# Designing a minibinder against a bacterial DUF4911 domain-containing protein

The target was a bacterial DUF4911 domain-containing protein, or possibly one domain of it: MPKASTKRYYRIDRREVHFLKFILEGYSGVAVMRTLDPQNGFVVLYVSPGCEKEVDMILSDLKGQIRIEKAELLEREGL

The starting binder had 86 residues: DEDLEERILKILEKLAPFVPGVDKESVRRLAKRFMKHASDKTVKAFLRILKRMLEELEEDDDSEDIAYSFKLLLRELERIVEKLEQ

This is the structural model for those sequences.
């Protein structure tokens, strides 16, 4: 039985949104990103079921190059 | 493997002119070093990333976001290669 995707909310530099999108698209099927507020860099990741650790590893590798902050307020609001 | 490398290098040559100060030869050498250490899965992901960048460049005549993304990708490749070659 397939499980529903998990929503994860982040804030990143607006200039780096496209970069993160390209990286995630390269790892086919792990997550899809949608931009919630392009001016302020708020994004949501729809993480595929079972891909949570892979997404964690991808983001961890990138944090050395770009700043990726959890947007906990948006997460609590369920946007 | 060799087909994959050739495809990647071709796309890199098309993207390099959009980033000022980036030399095609240097990009080719970096990419070859990266692919020498990378798994097949990682090399395939790299190709998909590059194809998406090229597709967006061809659909949108403003390339500043694509160029910045490519610059960041090259910087990430340098970091990975240096780490793996230690």
């Amino acid at each position: 039985m397939p499980k529903a995707s998990t929503k994860r909310y982040y804030r990143i530099d607006r200039r780096e949104v496209h970069f993160l999108k390209f990286i995630l698209e390269g790892y086919s099927g792990v997550a899809v990103m949608r931009t919630l507020d392009p001016q302020n860099g708020f994004v949501v990741l729809y993480v595929s079921p079972g891909c949570e650790k892979e997404v964690d590893m991808i983001l961890s590798d990138l944090k050395g190059q770009i700043r990726i902050e959890k947007a906990e307020l948006l997460e609590r609001e369920g946007l | 493997d060799e087909d994959l490398e050739e495809r990647i290098l071709k796309i890199l040559e098309k993207l390099a002119p959009f980033v000022p100060g980036v030399d095609k030869e240097s990009v080719r050498r970096l990419a070859k070093r990266f692919m020498k250490h990378a798994s097949d899965k990682t090399v395939k992901a790299f190709l998909r990333i590059l194809k998406r960048m090229l597709e967006e460049l061809e659909e949108d005549d403003d390339s500043e976001d694509i160029a910045y993304s490519f610059k960041l990708l090259l910087r990430e490749l340098e970091r990975i290669v240096e780490k793996l070659e230690q």

Let's begin with the site. A target helix displayed F19, F22 and I23, a hydrophobic patch bordered by charged and polar side chains. The binder laid its third helix across target F22, I23, G26 and Y27, and its fourth across target R15, H18, F19 and F22, reaching toward target Q65 in a loop.

Every structure and outcome here reflects a prediction model's view of the interface, and none was measured in a lab. Each design was made from, and compared with, the best one so far, which we'll call the template. Residues are the binder's unless marked as the target's.

## Y68H and L72Q

When Y68H and L72Q were modeled, the complex with the target was greatly destabilized. On helix 4, Y68 had rested against target R15 and L72 against target F19. Both replacements were less hydrophobic, which may have weakened that packing, but the variant could not be placed reliably, so its contacts were unknown.

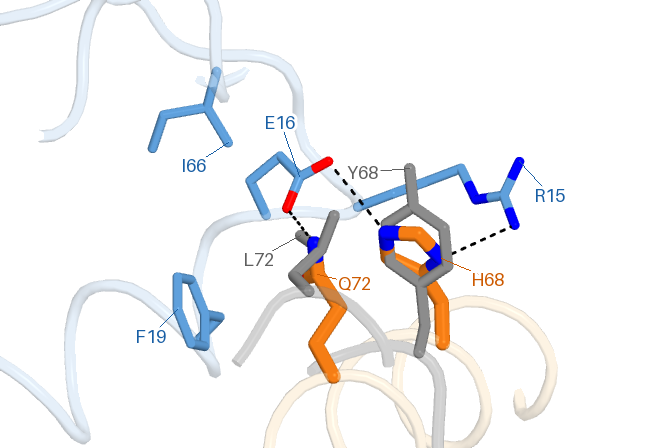
L72Q and Y68H with target R15, E16, F19 and I66, showing old side chains in gray, new ones in orange and target residues in blue. In every panel, a dashed line is a polar contact in that particular model; the discussion ignores those that don't recur across predictions.

## E6R, D65E and L72Q

With E6R, D65E and L72Q in place, predicted binding fell sharply. E6, on helix 1, had made no consistent contact, while D65 and L72 on helix 4 had touched target H18 and F19, respectively. No trustworthy pose emerged. L72Q was common to both designs so far, though each time its companions could have been responsible.

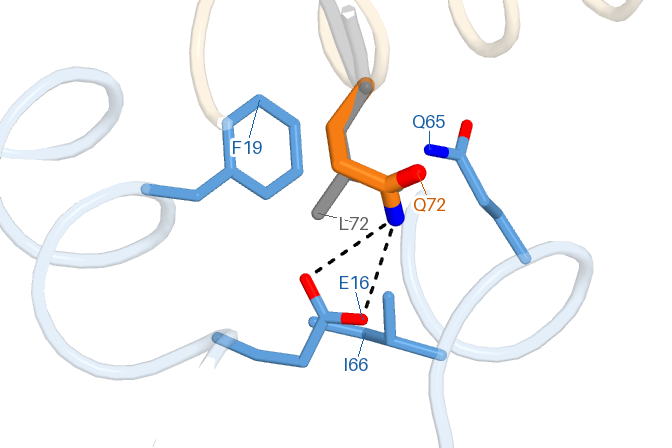
L72Q with target E16, F19, Q65 and I66.

## R28E and K41Y

The R28E and K41Y substitutions greatly reduced predicted affinity for the target. K41, on helix 3, had formed a salt bridge with target E54, which a neutral tyrosine could not reproduce. R28, on helix 2, had no regular partner on the target, but reversing its charge might have mattered indirectly. The binder's placement was too uncertain to say more.

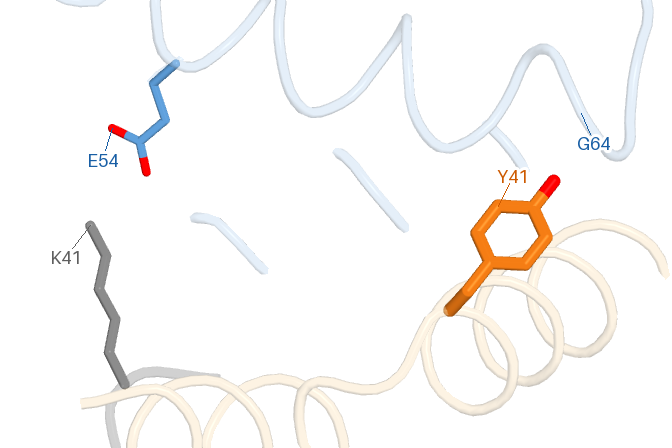
K41Y with target E54 and G64, the variant overlaid on the template's pose.

## S69L and R75Y

S69L and R75Y versus the template: much weaker in the prediction. On helix 4, S69 had nestled against target F19 and F22 and hydrogen-bonded to the backbone of the former, while R75 had hydrogen-bonded to target Q65. Leucine may have been too bulky for the serine's spot, although there was no dependable structure in which to check.

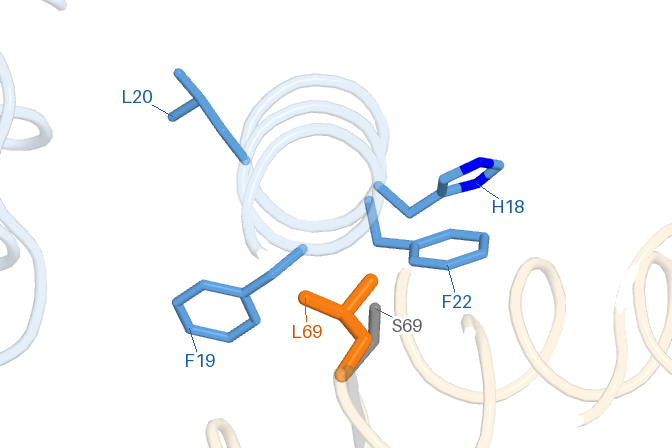
S69L with target H18, F19, L20 and F22, the variant overlaid on the template's pose.

## R48H, Y68E and R75L

Next came R48H, Y68E and R75L; binding dropped steeply, according to the model, and the pose was unresolved. R48, on helix 3, had hydrogen-bonded to the backbone of target G26, Y68 had leaned on target R15, and R75 had bonded to target Q65. Histidine offered less reach than arginine, and leucine no polar group, so both bonds may have been lost.

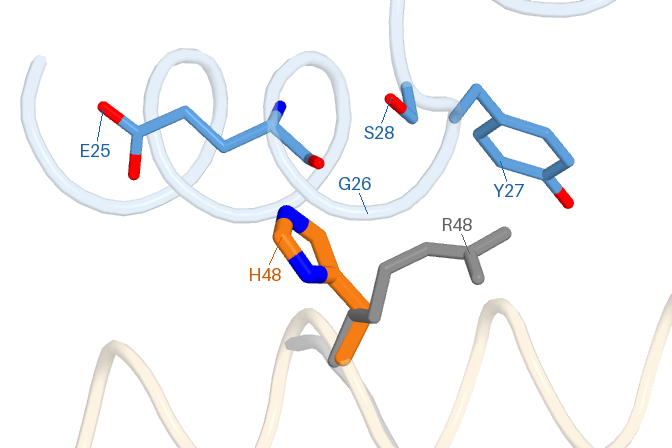
R48H with target E25, G26, Y27 and S28, the variant overlaid on the template's pose.

## A45V, I49V and E76H

When A45V, I49V and E76H were modeled, the complex was stabilized, and this design became the template. On helix 3, A45 had touched target Y27, and the larger valine reached target G26 as well. Trimming I49 to valine gave up that same glycine while keeping target F22 and I23.

On helix 4, E76 had only grazed target D61, L62 and Q65. Histidine settled against the first two and made a backbone hydrogen bond with the third. Removing a negative charge beside the target's aspartate plausibly helped, though the credit belonged to the three substitutions together. Elsewhere, L73 gained contact with target F19, and K41 lost its salt bridge to target E54.

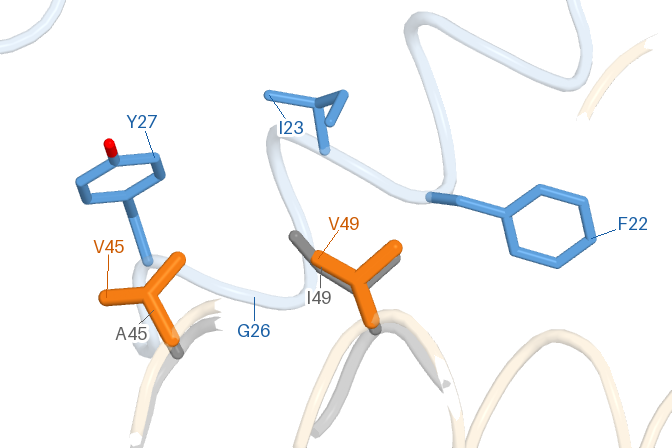
I49V and A45V with target F22, I23, G26 and Y27.

## K41Y and L72Q

With K41Y and L72Q in place, predicted binding rose, and both were carried into the template. K41 had by now been scarcely in reach of target E54. Tyrosine hydrogen-bonded to that glutamate and also lay against target Y27, a pairing that suited a ring tipped with a hydroxyl. Q72 kept the leucine's contact with target F19 and its backbone hydrogen bond with target Q65, and turned simple packing against target E16 into a hydrogen bond.

Notice that both substitutions had appeared in designs that fared badly. Their earlier companions may have been at fault, or they may have needed the revised interface, or each other.

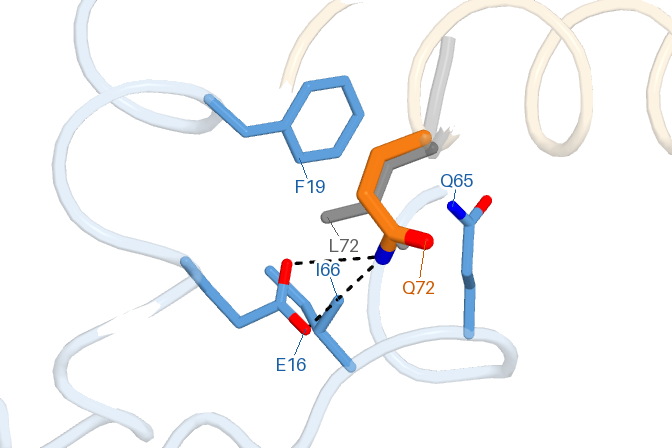
L72Q with target E16, F19, Q65 and I66.

## Q72L, R75Y and R79S

The Q72L, R75Y and R79S substitutions, all on helix 4, reduced predicted affinity. Leucine still touched target E16 and F19 but lost the hydrogen bond to the glutamate, and neither position 72 nor H76 kept its backbone bond with target Q65. Position 75 only brushed that glutamine before and after, while shortening R79 removed contact with target G64. The lost hydrogen bonds were a likely cause.

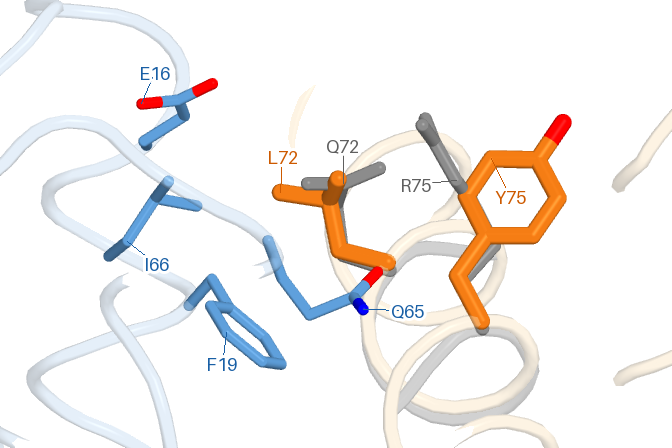
Q72L and R75Y with target E16, F19, Q65 and I66.

## R52K, Y68H and S69A

R52K, Y68H and S69A versus the template: about equivalent in the prediction, so the template stayed. On helix 3, K52 touched target F22 and E25 without the arginine's salt bridge. H68, like the template's tyrosine, lay against target R15 and E16 and hydrogen-bonded to the latter. A69 gave up the serine's hydrogen bond but fitted against target H18, F19 and F22, and D65 lost its bond to target H18. Preserved packing apparently sufficed.

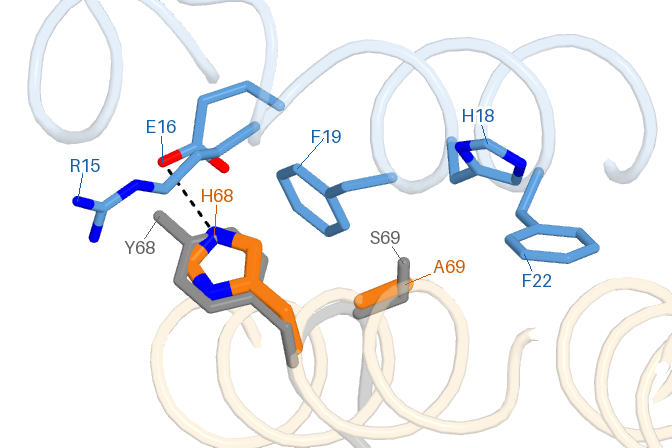
S69A and Y68H with target R15, E16, H18, F19 and F22.

## V45S and L73A

V45S and L73A were tried, and modeled binding dropped sharply. S45 still touched target Y27 and traded the valine's packing against target G26 for a hydrogen bond to its backbone. A73 hardly reached target F19, where the leucine had rested. Y41 also lost its bond to target E54, although H76 picked up target I23. The new contacts seemingly could not repay the loss of hydrophobic bulk.

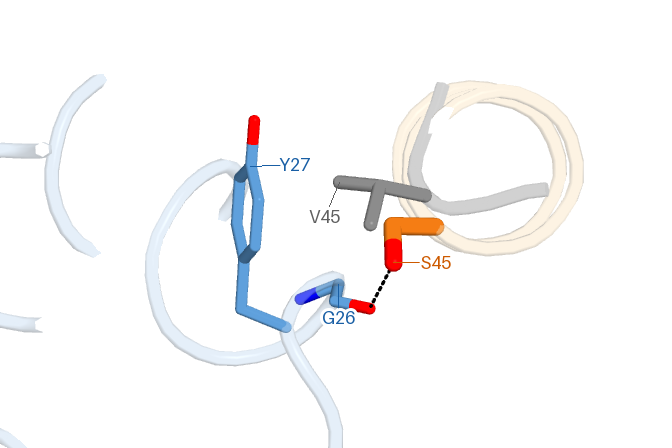
V45S with target G26 and Y27.

## D65E and Q72R

When D65E and Q72R were modeled, the complex was destabilized. E65 held target H18 just as the aspartate had. R72 formed a salt bridge with target E16 and touched target F19 and I66, but lost the backbone bond with target Q65, to which H76 gained a hydrogen bond. That looked like a fair exchange, and the contacts did not readily explain the decline.

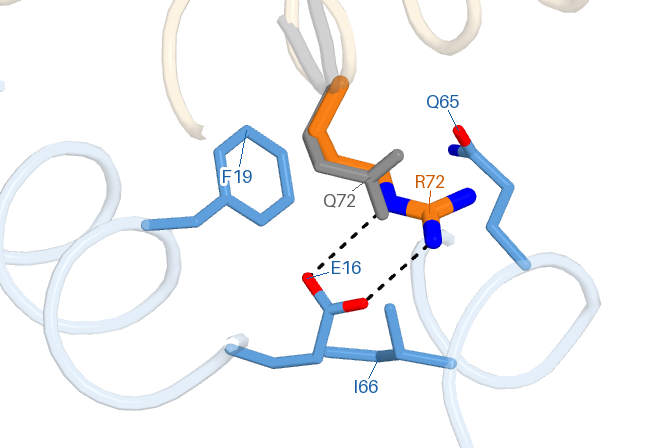
Q72R with target E16, F19, Q65 and I66.

## Y68H and S69A

With Y68H and S69A in place, predicted binding stayed about level, and neither was adopted. Histidine again reproduced the tyrosine's contacts with target R15 and E16, and alanine again sat against target H18, F19 and F22. R52 added packing against target E25. The hydrogen bonds from S69 to target F19 and from D65 to target H18 once more appeared dispensable.

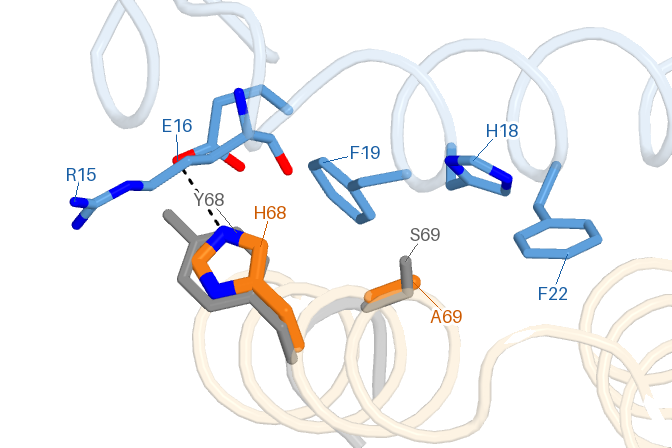
S69A and Y68H with target R15, E16, H18, F19 and F22.

## M53V, I66M and S69F

The M53V, I66M and S69F substitutions greatly reduced predicted affinity. M53 on helix 3 and I66 on helix 4 had both pressed against target F22, and neither replacement kept a lasting contact. F69 still touched target F19 and F22, but D65 lost hold of target H18 altogether. A large ring in the serine's place may have wedged the surfaces apart, though the other two substitutions could also have loosened the fit.

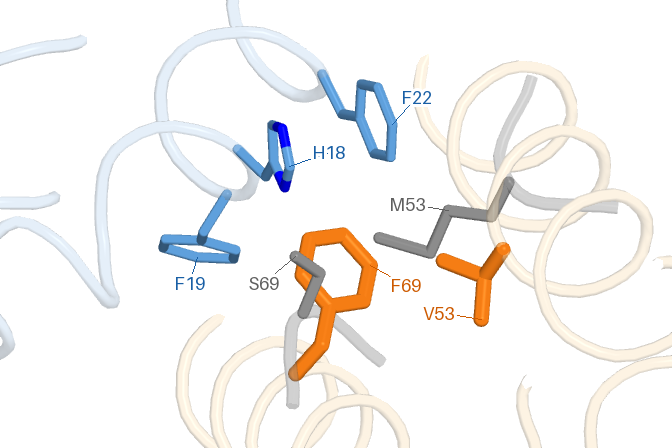
S69F and M53V with target H18, F19 and F22.

## R52W and E56Q

R52W and E56Q versus the template: far weaker in the model, with no credible pose. Both original residues had lain against target F22 from helix 3, and R52 had paired with target E25. Since the lysine design had managed without that salt bridge, tryptophan's bulk or the glutamine at 56 seemed a likelier cause.

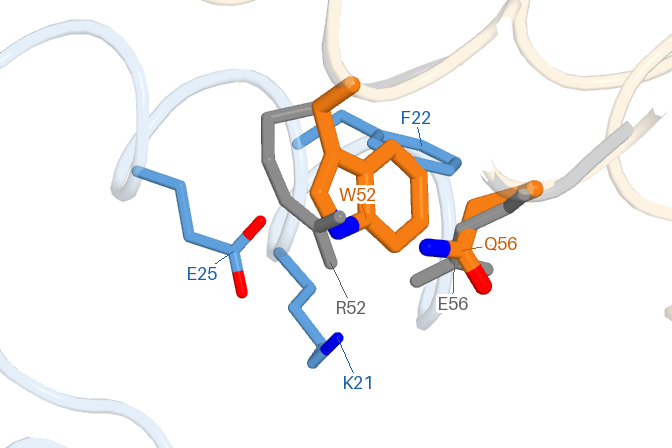
R52W and E56Q with target K21, F22 and E25, the variant overlaid on the template's pose.

## R52V, D65E and R75V

Then came R52V, D65E and R75V; binding held roughly steady, according to the model, and the template was retained. V52 kept contact with target F22 without the salt bridge, E65 preserved the bond to target H18, and V75 rested on target Q65, which the arginine had only skimmed. R48 gained contact with target S28, while E56 came near the like charge of target E25. Tolerance of D65E here pointed toward Q72R as the liability in their earlier pairing.

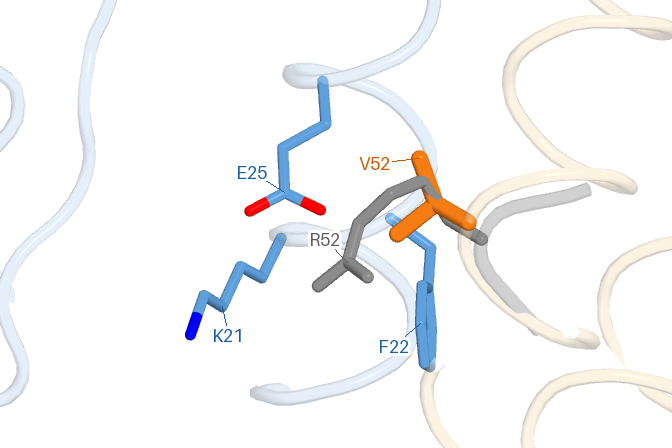
R52V with target K21, F22 and E25.

## Y68K and Q72V

When Y68K and Q72V were modeled, the complex was strongly destabilized, and the binder shifted to a different pose. Both original residues had hydrogen-bonded to target E16, with Y68 also against target R15 and Q72 against target F19. Now V72 lay on target Q65, which K68 only just reached. Losing both partners for the glutamate, and bringing a positive charge toward the target's arginine, may have dislodged helix 4.

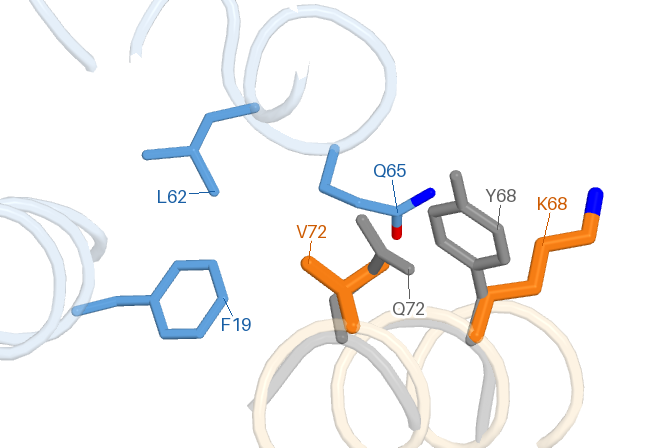
Q72V and Y68K with target F19, L62 and Q65, the template overlaid on the variant's pose.

## E56A and Y68F

With E56A and Y68F in place, predicted binding stayed about level, leaving the template unchanged. Alanine touched target F22 as the glutamate had, although I66 lost contact with that ring. F68 remained against target R15 and E16 without the tyrosine's hydrogen bond, suggesting that the ring mattered more than the hydroxyl.

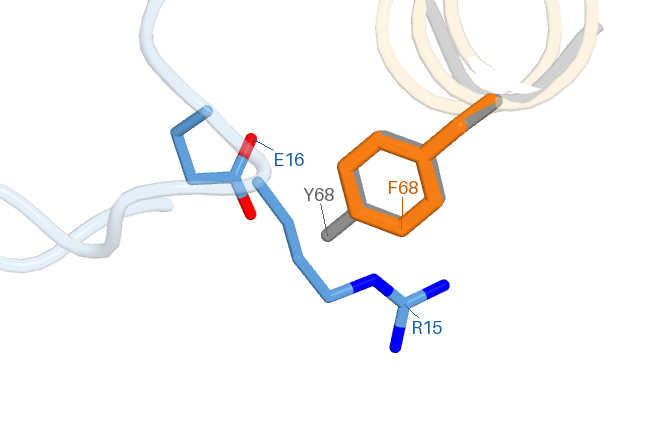
Y68F with target R15 and E16.

## The binder with K41Y, A45V, I49V, L72Q and E76H

The best design overall carried these five substitutions: DEDLEERILKILEKLAPFVPGVDKESVRRLAKRFMKHASDYTVKVFLRVLKRMLEELEEDDDSEDIAYSFKQLLRHLERIVEKLEQ

It was predicted to bind far better than the starting binder, and its interface was modeled with confidence.

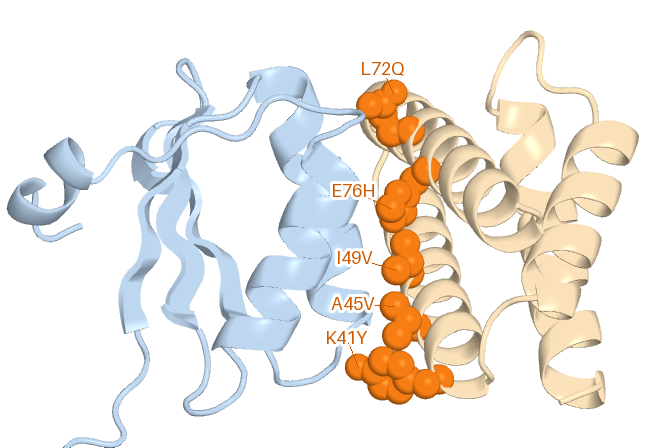
The whole complex, with the target in pale blue, the binder in pale orange and the side chains changed by K41Y, A45V, I49V, L72Q and E76H as orange spheres.

So what did this target want? At the center, the predictions favored moderately sized hydrophobic side chains: V45 against target G26 and Y27, V49 and M53 against target F22, and L73 against target F19. Position 69 suited a small residue, serine or alanine. Position 68 suited a ring beside target R15, with tyrosine, histidine and phenylalanine all serving in the later template.

Around that center, they favored residues that could both pack and hydrogen-bond: Y41 at target Y27 and E54, Q72 at target E16, F19 and Q65, and H76 at target L62 and Q65. Salt bridges seemed less important, and position 52 accepted arginine, lysine or valine.

The predictions argued against bulky residues at 69, tryptophan at 52, shrinking 45 and 73 together, glutamate or lysine at 68, and replacing Q72 once it was established. Each of these came with other substitutions, so treat them as inferences, and remember that a substitution from a poor design may deserve another try in different company.